Student: The target is a DUF6894 domain-containing protein from Hyphomicrobiales, and its site mixes hydrophobic side chains with many acidic ones. How can a nanobody cover the greasy parts without stranding charges away from water?

Target: MTRYFFHTRDGDKTDLDDEGVELPDDESAKNAAKELLTDMNREKLPNGDFLALTVTVQNADGAQVYVAELKLEGH

Starting nanobody: EVQLVESGGGLVQAGESLRLSCAASGSIGYIRKMGWYRQPPGKQREGVAAINYFGAETYAESVKGRFAISKANAKNTVYLQMNSLRPEDTAVYYCKVESRDGDYWGQGTQVTVSS

This is the structural model for those sequences.
């Protein structure tokens, strides 16, 4: 078990995770990041033709372990 | 429209328990954190307990070991189990939901603990 931090970005809005969560390993953290990204998107359609969501996973040492992105561009 | 509905408050004697609930209605989106704040008579609103998306719980020192926060994700509902209540726990209790679309507050529920 080690502590991972899940920082999120929604367009220009950034939310830093000061709490973190204990997970068994990096693979568990990557899966949690993908699930979080999916949950961030599912609740409504974006306004207009643009959506940009990012989840950045940081370990307890401050190293970035994983980044997941979801983008929508319509035209 | 998003609305938060608190319930479970009331008048109890010291040492008794209460369970508060707060349900979010409407399309609230991704919920980053849910929690409880309280405002004692004549004092500023203070944090009581919170639970984040991953289930990590935080508590004010004054309530640790007595209060327990939990949530039901399928219902967008947060609960506060308050055991061993003391007169100093008397306050209006507010739920707060932090979501992708913004922060929302309930209207508050009165908890009164008599000795």
């Amino acid at each position: 078990m080690t502590r991972y931090f899940f920082h999120t970005r929604d367009g220009d809005k950034t939310d830093l995770d000061d709490e973190g969560v204990e997970l068994p390993d990096d693979e568990s953290a990557k899966n949690a990041a993908k699930e979080l990204l999916t949950d961030m998107n599912r609740e409504k359609l974006p306004n207009g033709d643009f959506l940009a969501l990012t989840v950045t996973v940081q370990n307890a040492d401050g190293a970035q372990v994983y980044v997941a992105e979801l983008k929508l561009e319509g035209h | 429209e998003v609305q938060l509905v608190e319930s479970g408050g009331g008048l109890v004697q010291a040492g008794e328990s209460l369970r508060l609930s707060c349900a979010a209605s409407g399309s609230i989106g991704y919920i980053r954190k849910m929690g409880w704040y309280r405002q004692p008579p004549g004092k500023q609103r203070e944090g009581v307990a919170a639970i984040n998306y991953f289930g990590a719980e935080t508590y004010a020192e004054s309530v640790k070991g007595r209060f327990a926060i939990s949530k039901a994700n399928a219902k967008n509902t947060v609960y506060l189990q308050m055991n061993s209540l003391r007169p100093e726990d008397t306050a209006v209790y507010y739920c707060k939901v932090e979501s992708r679309d913004g922060d929302y507050w309930g209207q508050g529920t009165q908890v009164t603990v008599s000795s």

Tutor: Every structure and outcome here is computed, and nothing is measured. Numbering runs sequentially along each chain, with no antibody scheme. The site includes the target's helical L36, D39 and M40, strand residues F6, D10, D15 and V21, and loop residues E19, E43 and K44.

Student: The first step is G29P/A56V. The binder's G29, in CDR1, grazes target E43, and A56, in CDR2, grazes target G20. Is the pair expected to enhance or reduce affinity?

Tutor: It is expected to enhance it, and both changes carry forward. P29 brushes target R42 and K44, V56 rests against target V21, and binder K33 gains a salt bridge to target E19. Valine may add hydrophobic contact while proline stiffens the loop, but their contributions can't be separated.

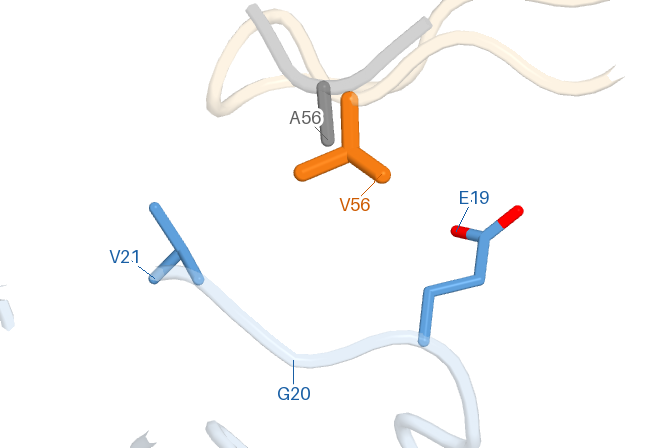
A56V beside target E19, G20 and V21, with the old side chain gray, the new one orange and target residues blue. Here and below, any dashes link polar atoms that lie close in one sampled model; the text goes by what most predictions agree on, which may be fewer bonds.

Student: In CDR1, Y30 lies against target L36 and M40, while G102 in CDR3 has no steady contact. How would Y30F/G102D change engagement?

Tutor: It strengthens predicted engagement, making this the best design so far. F30 touches target L36, D39 and M40, and D102 finds no lasting partner. Binder D101 loses its salt bridge to target K44 and sits near target D10. Phenylalanine may suit the greasy helix face better, though neither change is isolated.

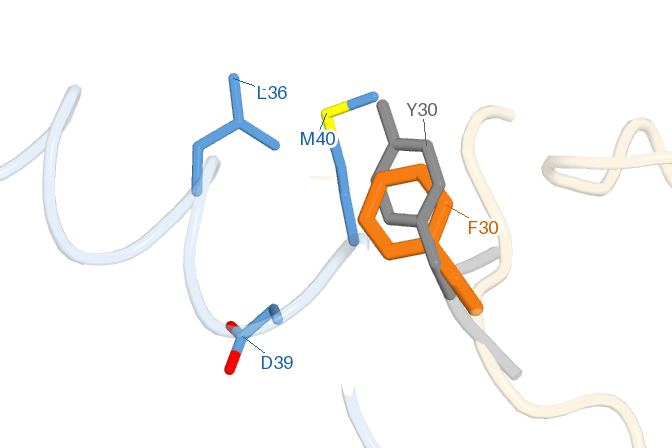
Y30F with target L36, D39 and M40.

Student: In CDR3, R100 touches target L53, forms a salt bridge with target D10 and hydrogen-bonds to the target's M40 backbone. Its neighbor D101 is near that same D10. Does R100I/D101Y reduce affinity?

Tutor: Yes, predicted affinity falls sharply, and no reliable pose emerges. Isoleucine can make neither of arginine's polar links, a plausible cause, although the tyrosine may contribute.

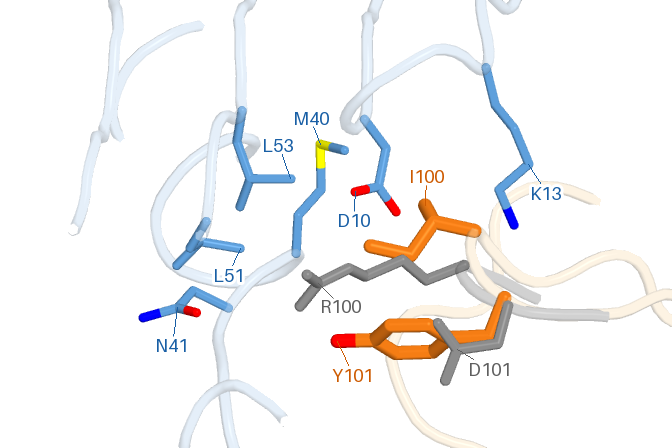
R100I/D101Y laid onto the earlier pose, with target D10, K13, M40 and L53.

Student: Y53, in CDR2, leans on target L36 and D39 and hydrogen-bonds to the latter. Should we expect Y53R to enhance or reduce affinity?

Tutor: Expect a large reduction. The binder can't be placed with confidence. Arginine could in principle pair with the aspartate, but it probably can't replace a ring lying against the helix.

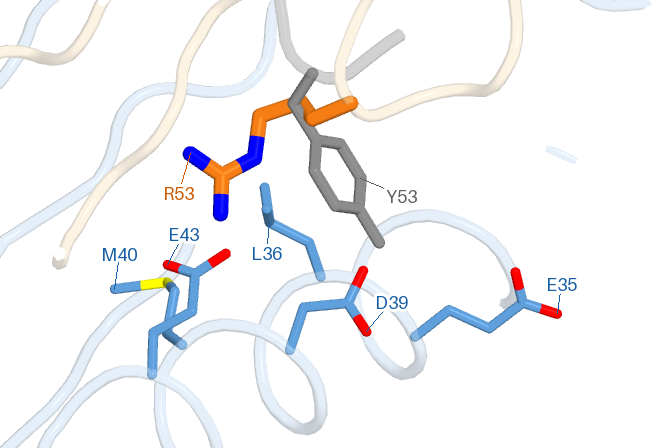
Y53R with target E35, L36, D39 and M40.

Student: In CDR1, F30 covers target L36, D39 and M40, and R32 forms a salt bridge with target D15. What would F30H/R32L do to engagement?

Tutor: It greatly weakens modelled engagement. H30 leaves target L36 and hydrogen-bonds to target E43, while L32 touches D15 without pairing charges. Binder K33 and N52 gain polar links, but Y53 stops packing against target D39, and F54 against target L36. The new bonds apparently don't repay the lost packing and salt bridge.

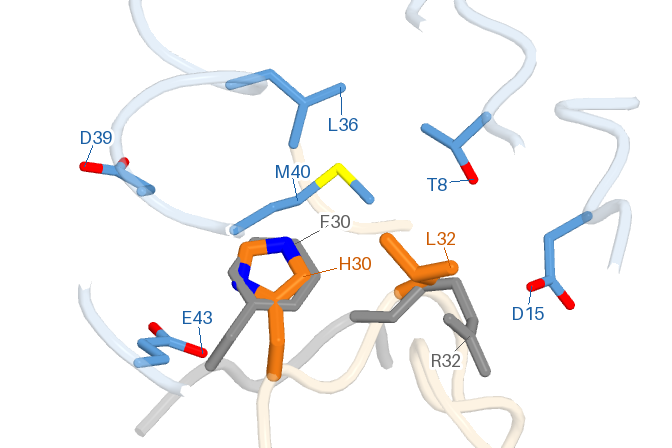
F30H/R32L with target D15, L36, D39, M40 and E43.

Student: S27 in CDR1 has no steady contact, while F54 in CDR2 nestles among target F6, V21 and L36. Does S27D/F54L reduce affinity?

Tutor: Yes, computed affinity drops steeply, with no trustworthy pose. Leucine may fill that hydrophobic patch less well than a flat ring, though extra negative charge near an acidic target could also hurt.

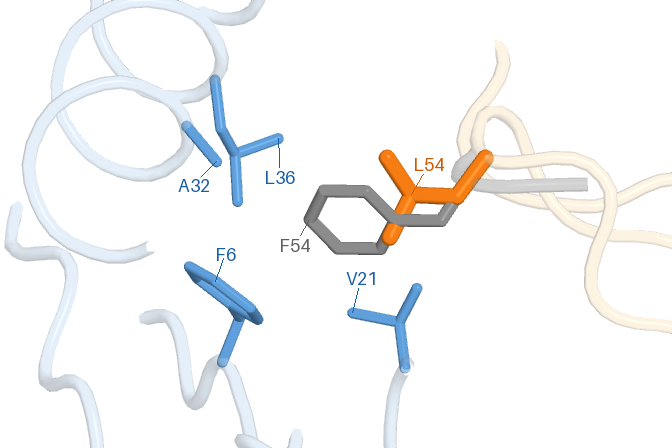
F54L laid onto the earlier pose, with target F6, V21, A32 and L36.

Student: Back in CDR1, F30 sits on the target's helix and I31 has no steady contact. Is F30Y/I31R expected to be affinity-enhancing or affinity-reducing?

Tutor: It is expected to be reducing. The pose shifts: R31 reaches target F6, D17 and L36 and takes over the salt bridge to target D15 from binder R32. Y30 hydrogen-bonds to target D10, and both it and binder F54 lose target L36. The new arginine may pull the binder out of register, but the restored hydroxyl could matter too.

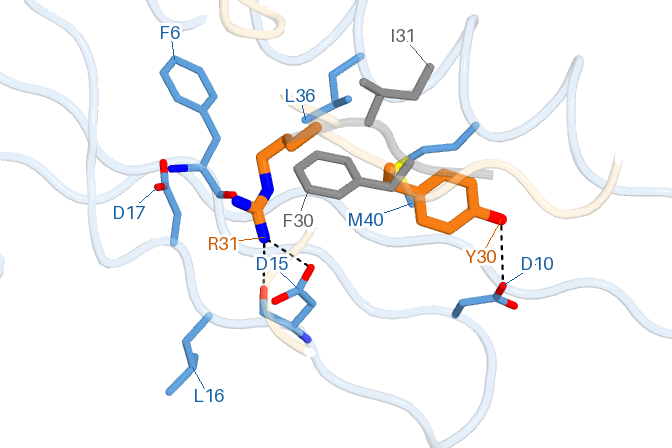
F30Y/I31R with target F6, D10, D15 and L36, the old binder laid onto the new pose.

Student: In CDR2, N52 skims target E19, and Y53 meets target L36 and hydrogen-bonds to D39. How would N52P/Y53F alter engagement?

Tutor: It leaves predicted engagement far weaker, without a dependable pose. Phenylalanine lacks the hydroxyl for that hydrogen bond, and proline may distort the loop, so either could be responsible.

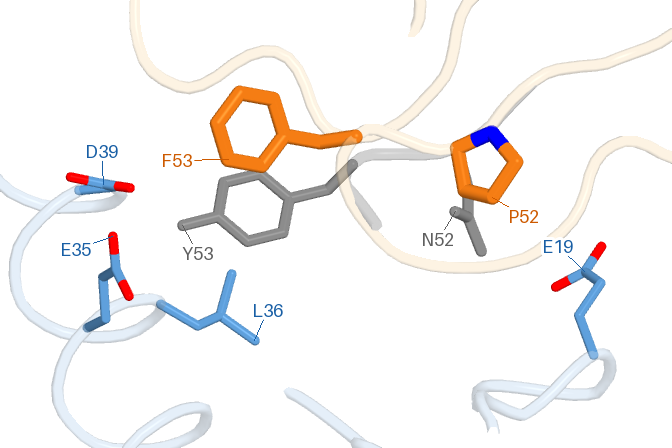
N52P/Y53F laid onto the earlier pose, with target E19, L36 and D39.

Student: Does F30R alone, replacing the ring against target L36, D39 and M40, lower affinity?

Tutor: Yes, predicted affinity is much lower, and the binder's placement is uncertain. A charged group probably makes a poor cover for leucine and methionine, even with an acid nearby.

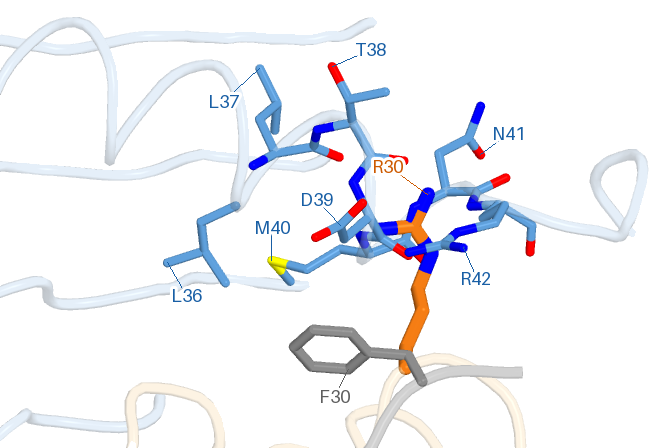
F30R laid onto the earlier pose, with target L36, D39 and M40.

Student: Binder F54 contacts target F6, V21 and L36, and binder D101 sits near the like charge of target D10. Is F54V/D101G expected to raise or lower affinity?

Tutor: It is expected to lower it greatly, and no convincing pose appears. Valine is probably too short to span the patch, while glycine may loosen CDR3. Both steps that shrink F54 fare badly, though each includes another change.

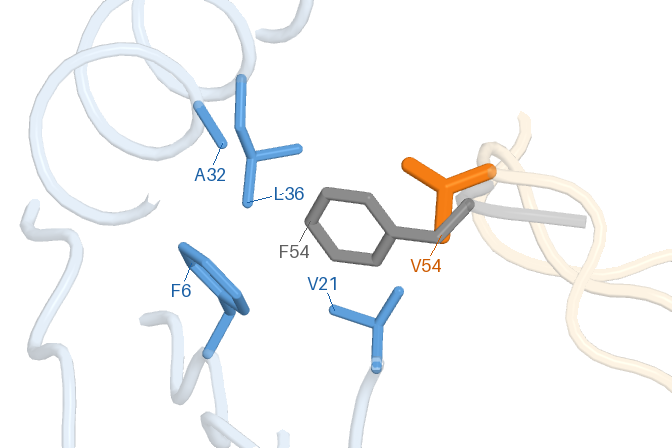
F54V laid onto the earlier pose, with target F6, V21, A32 and L36.

Student: Binder R32 pairs with target D15, and binder Y53 bonds to target D39. How would R32Y/Y53F affect engagement?

Tutor: It severely weakens computed engagement, leaving the pose unresolved. The pair removes both a positive charge and a hydrogen-bond donor, so two target acids may lose their partners at once.

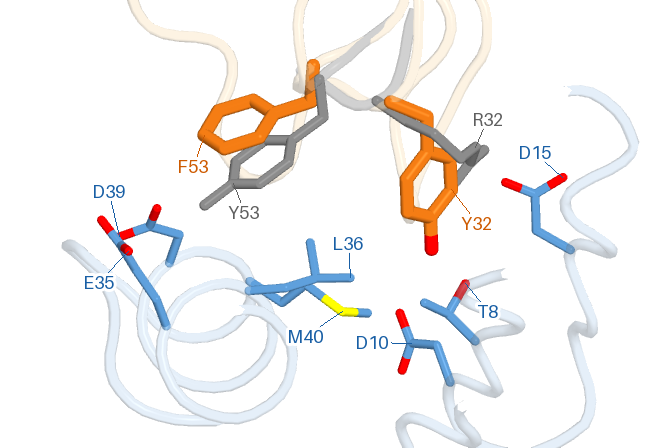
R32Y/Y53F laid onto the earlier pose, with target D15, L36 and D39.

Student: In the best design so far, P29 rests on target E43, and Y53 on target L36 and D39. Does P29A/Y53F reduce affinity?

Tutor: Yes, by a wide margin in the predictions, and there is no reliable pose. Y53F now appears in three poor variants with different partners. That suggests the hydroxyl matters, without isolating it.

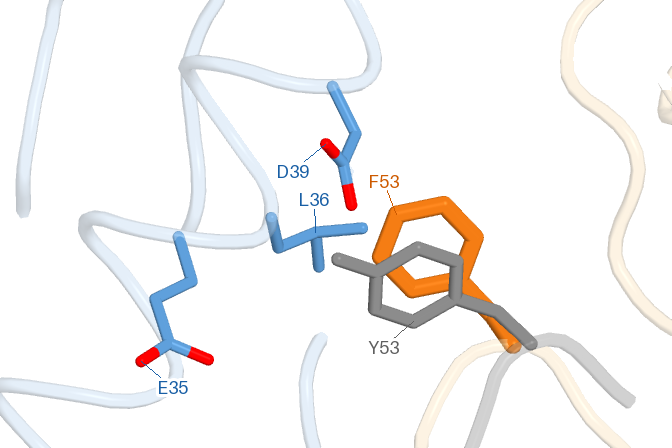
Y53F with target E35, L36 and D39.

Student: Is P29T alone, replacing that proline against target E43, expected to enhance or reduce affinity?

Tutor: It is expected to do neither, so the best design so far keeps proline. T29 touches target K44 instead. The position seems somewhat tolerant, which adds to the suspicion of Y53F in the previous step.

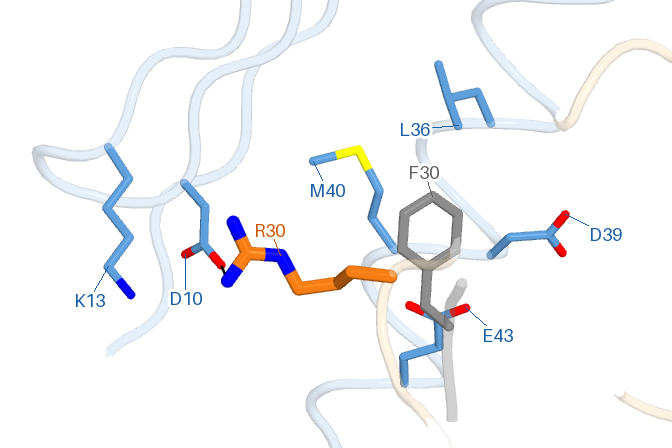
F30R with target D10, K13, L36, D39 and M40.

Student: That F30R belongs to a step that comes just before P29T: F30R/V56S, made from the same best design so far. Binder F30 covers target L36, D39 and M40, and V56 lies against target E19 and V21. How would the pair change engagement?

Tutor: It greatly weakens predicted engagement, with no credible pose. F30R alone already does that, so little can be inferred about serine at 56. Set beside P29T, it suggests that CDR1 is more demanding at position 30 than at 29.

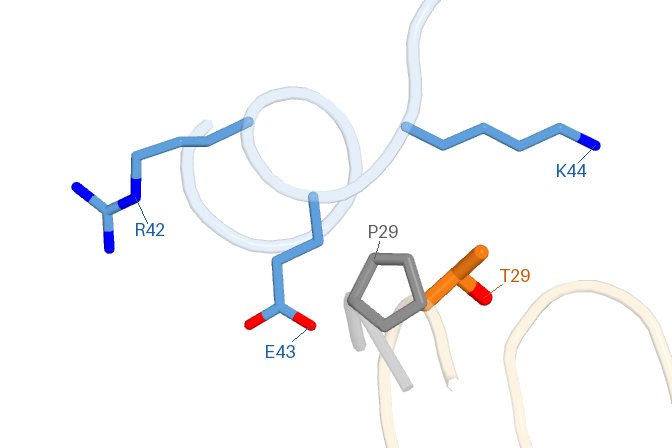
P29T with target R42, E43 and K44.

Student: Binder D101, in CDR3, still sits close to target D10. Does D101L reduce affinity?

Tutor: No, predicted affinity increases, and the change carries forward. L101 lies against target E43 and forms a backbone hydrogen bond with it, while binder S99 and R100 also gain hydrogen bonds to E43. Removing a negative charge probably lets the loop settle among the target's acids.

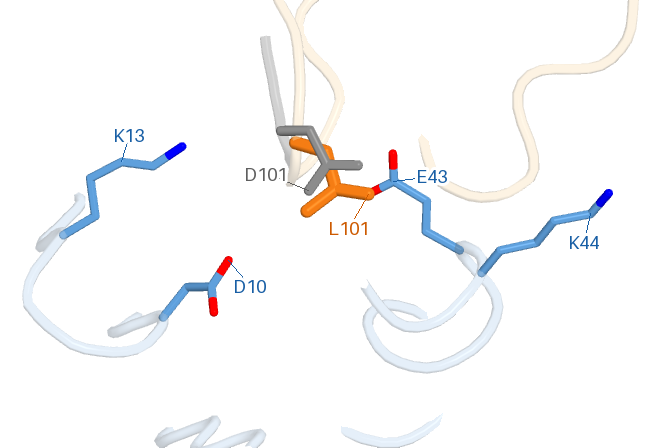
D101L with target D10, K13, E43 and K44.

Student: With that leucine against target E43, is L101H expected to enhance or reduce affinity?

Tutor: It is expected to reduce it greatly, so leucine stays. H101 only brushes target D10, K13 and K44, and binder S99 loses its bond to E43. Leucine's fit seems to matter beyond removing charge, though the contacts don't explain so large a drop.

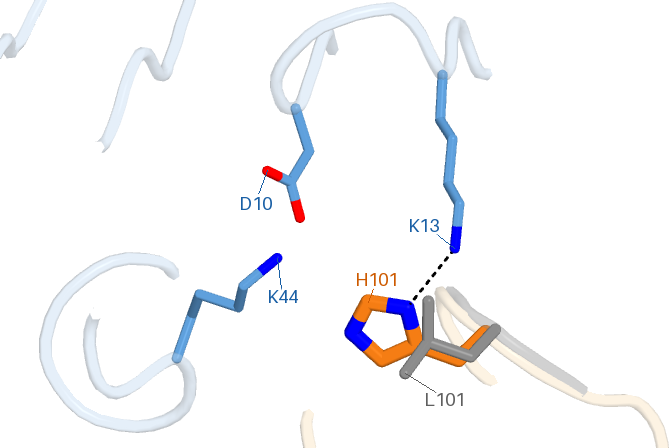
L101H with target D10, K13 and K44, the old binder laid onto the new pose.

Student: Which design is best overall?

Tutor: The one carrying G29P/Y30F/A56V/D101L/G102D. It is predicted to bind far better than the start, with moderate confidence in the modelled interface.

Final design: EVQLVESGGGLVQAGESLRLSCAASGSIPFIRKMGWYRQPPGKQREGVAAINYFGVETYAESVKGRFAISKANAKNTVYLQMNSLRPEDTAVYYCKVESRLDDYWGQGTQVTVSS

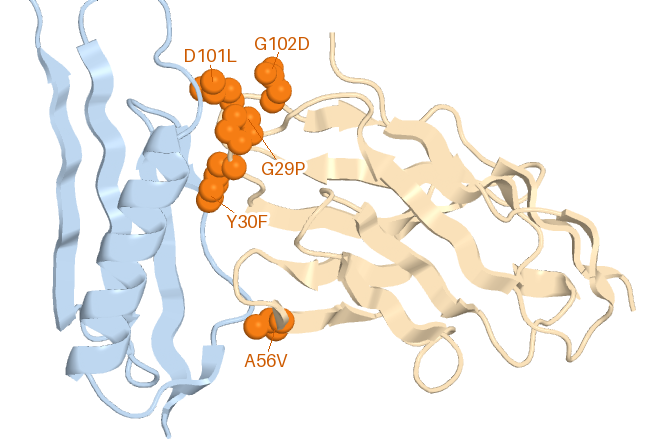
The whole final complex, with the target pale blue, the binder pale orange and side chains that differ from the start as orange spheres.

Student: What does this target want from a binder?

Tutor: The predictions favor three aromatic binder residues around target L36: F30 reaching target M40, F54 reaching target F6 and V21, and Y53 offering its hydroxyl to target D39. Beside them, binder R32 and R100 pair with target D15 and D10. They also favor leucine at binder position 101 against target E43 and, less certainly, valine at 56 against target V21. Position 29 accepts proline or threonine.

They disfavor arginine in place of the rings at 30 and 53, however acidic the target, and aspartate or histidine at 101. On the evidence of paired changes only, they also disfavor shrinking F54, removing Y53's hydroxyl, replacing either salt-bridging arginine, or adding one at 31.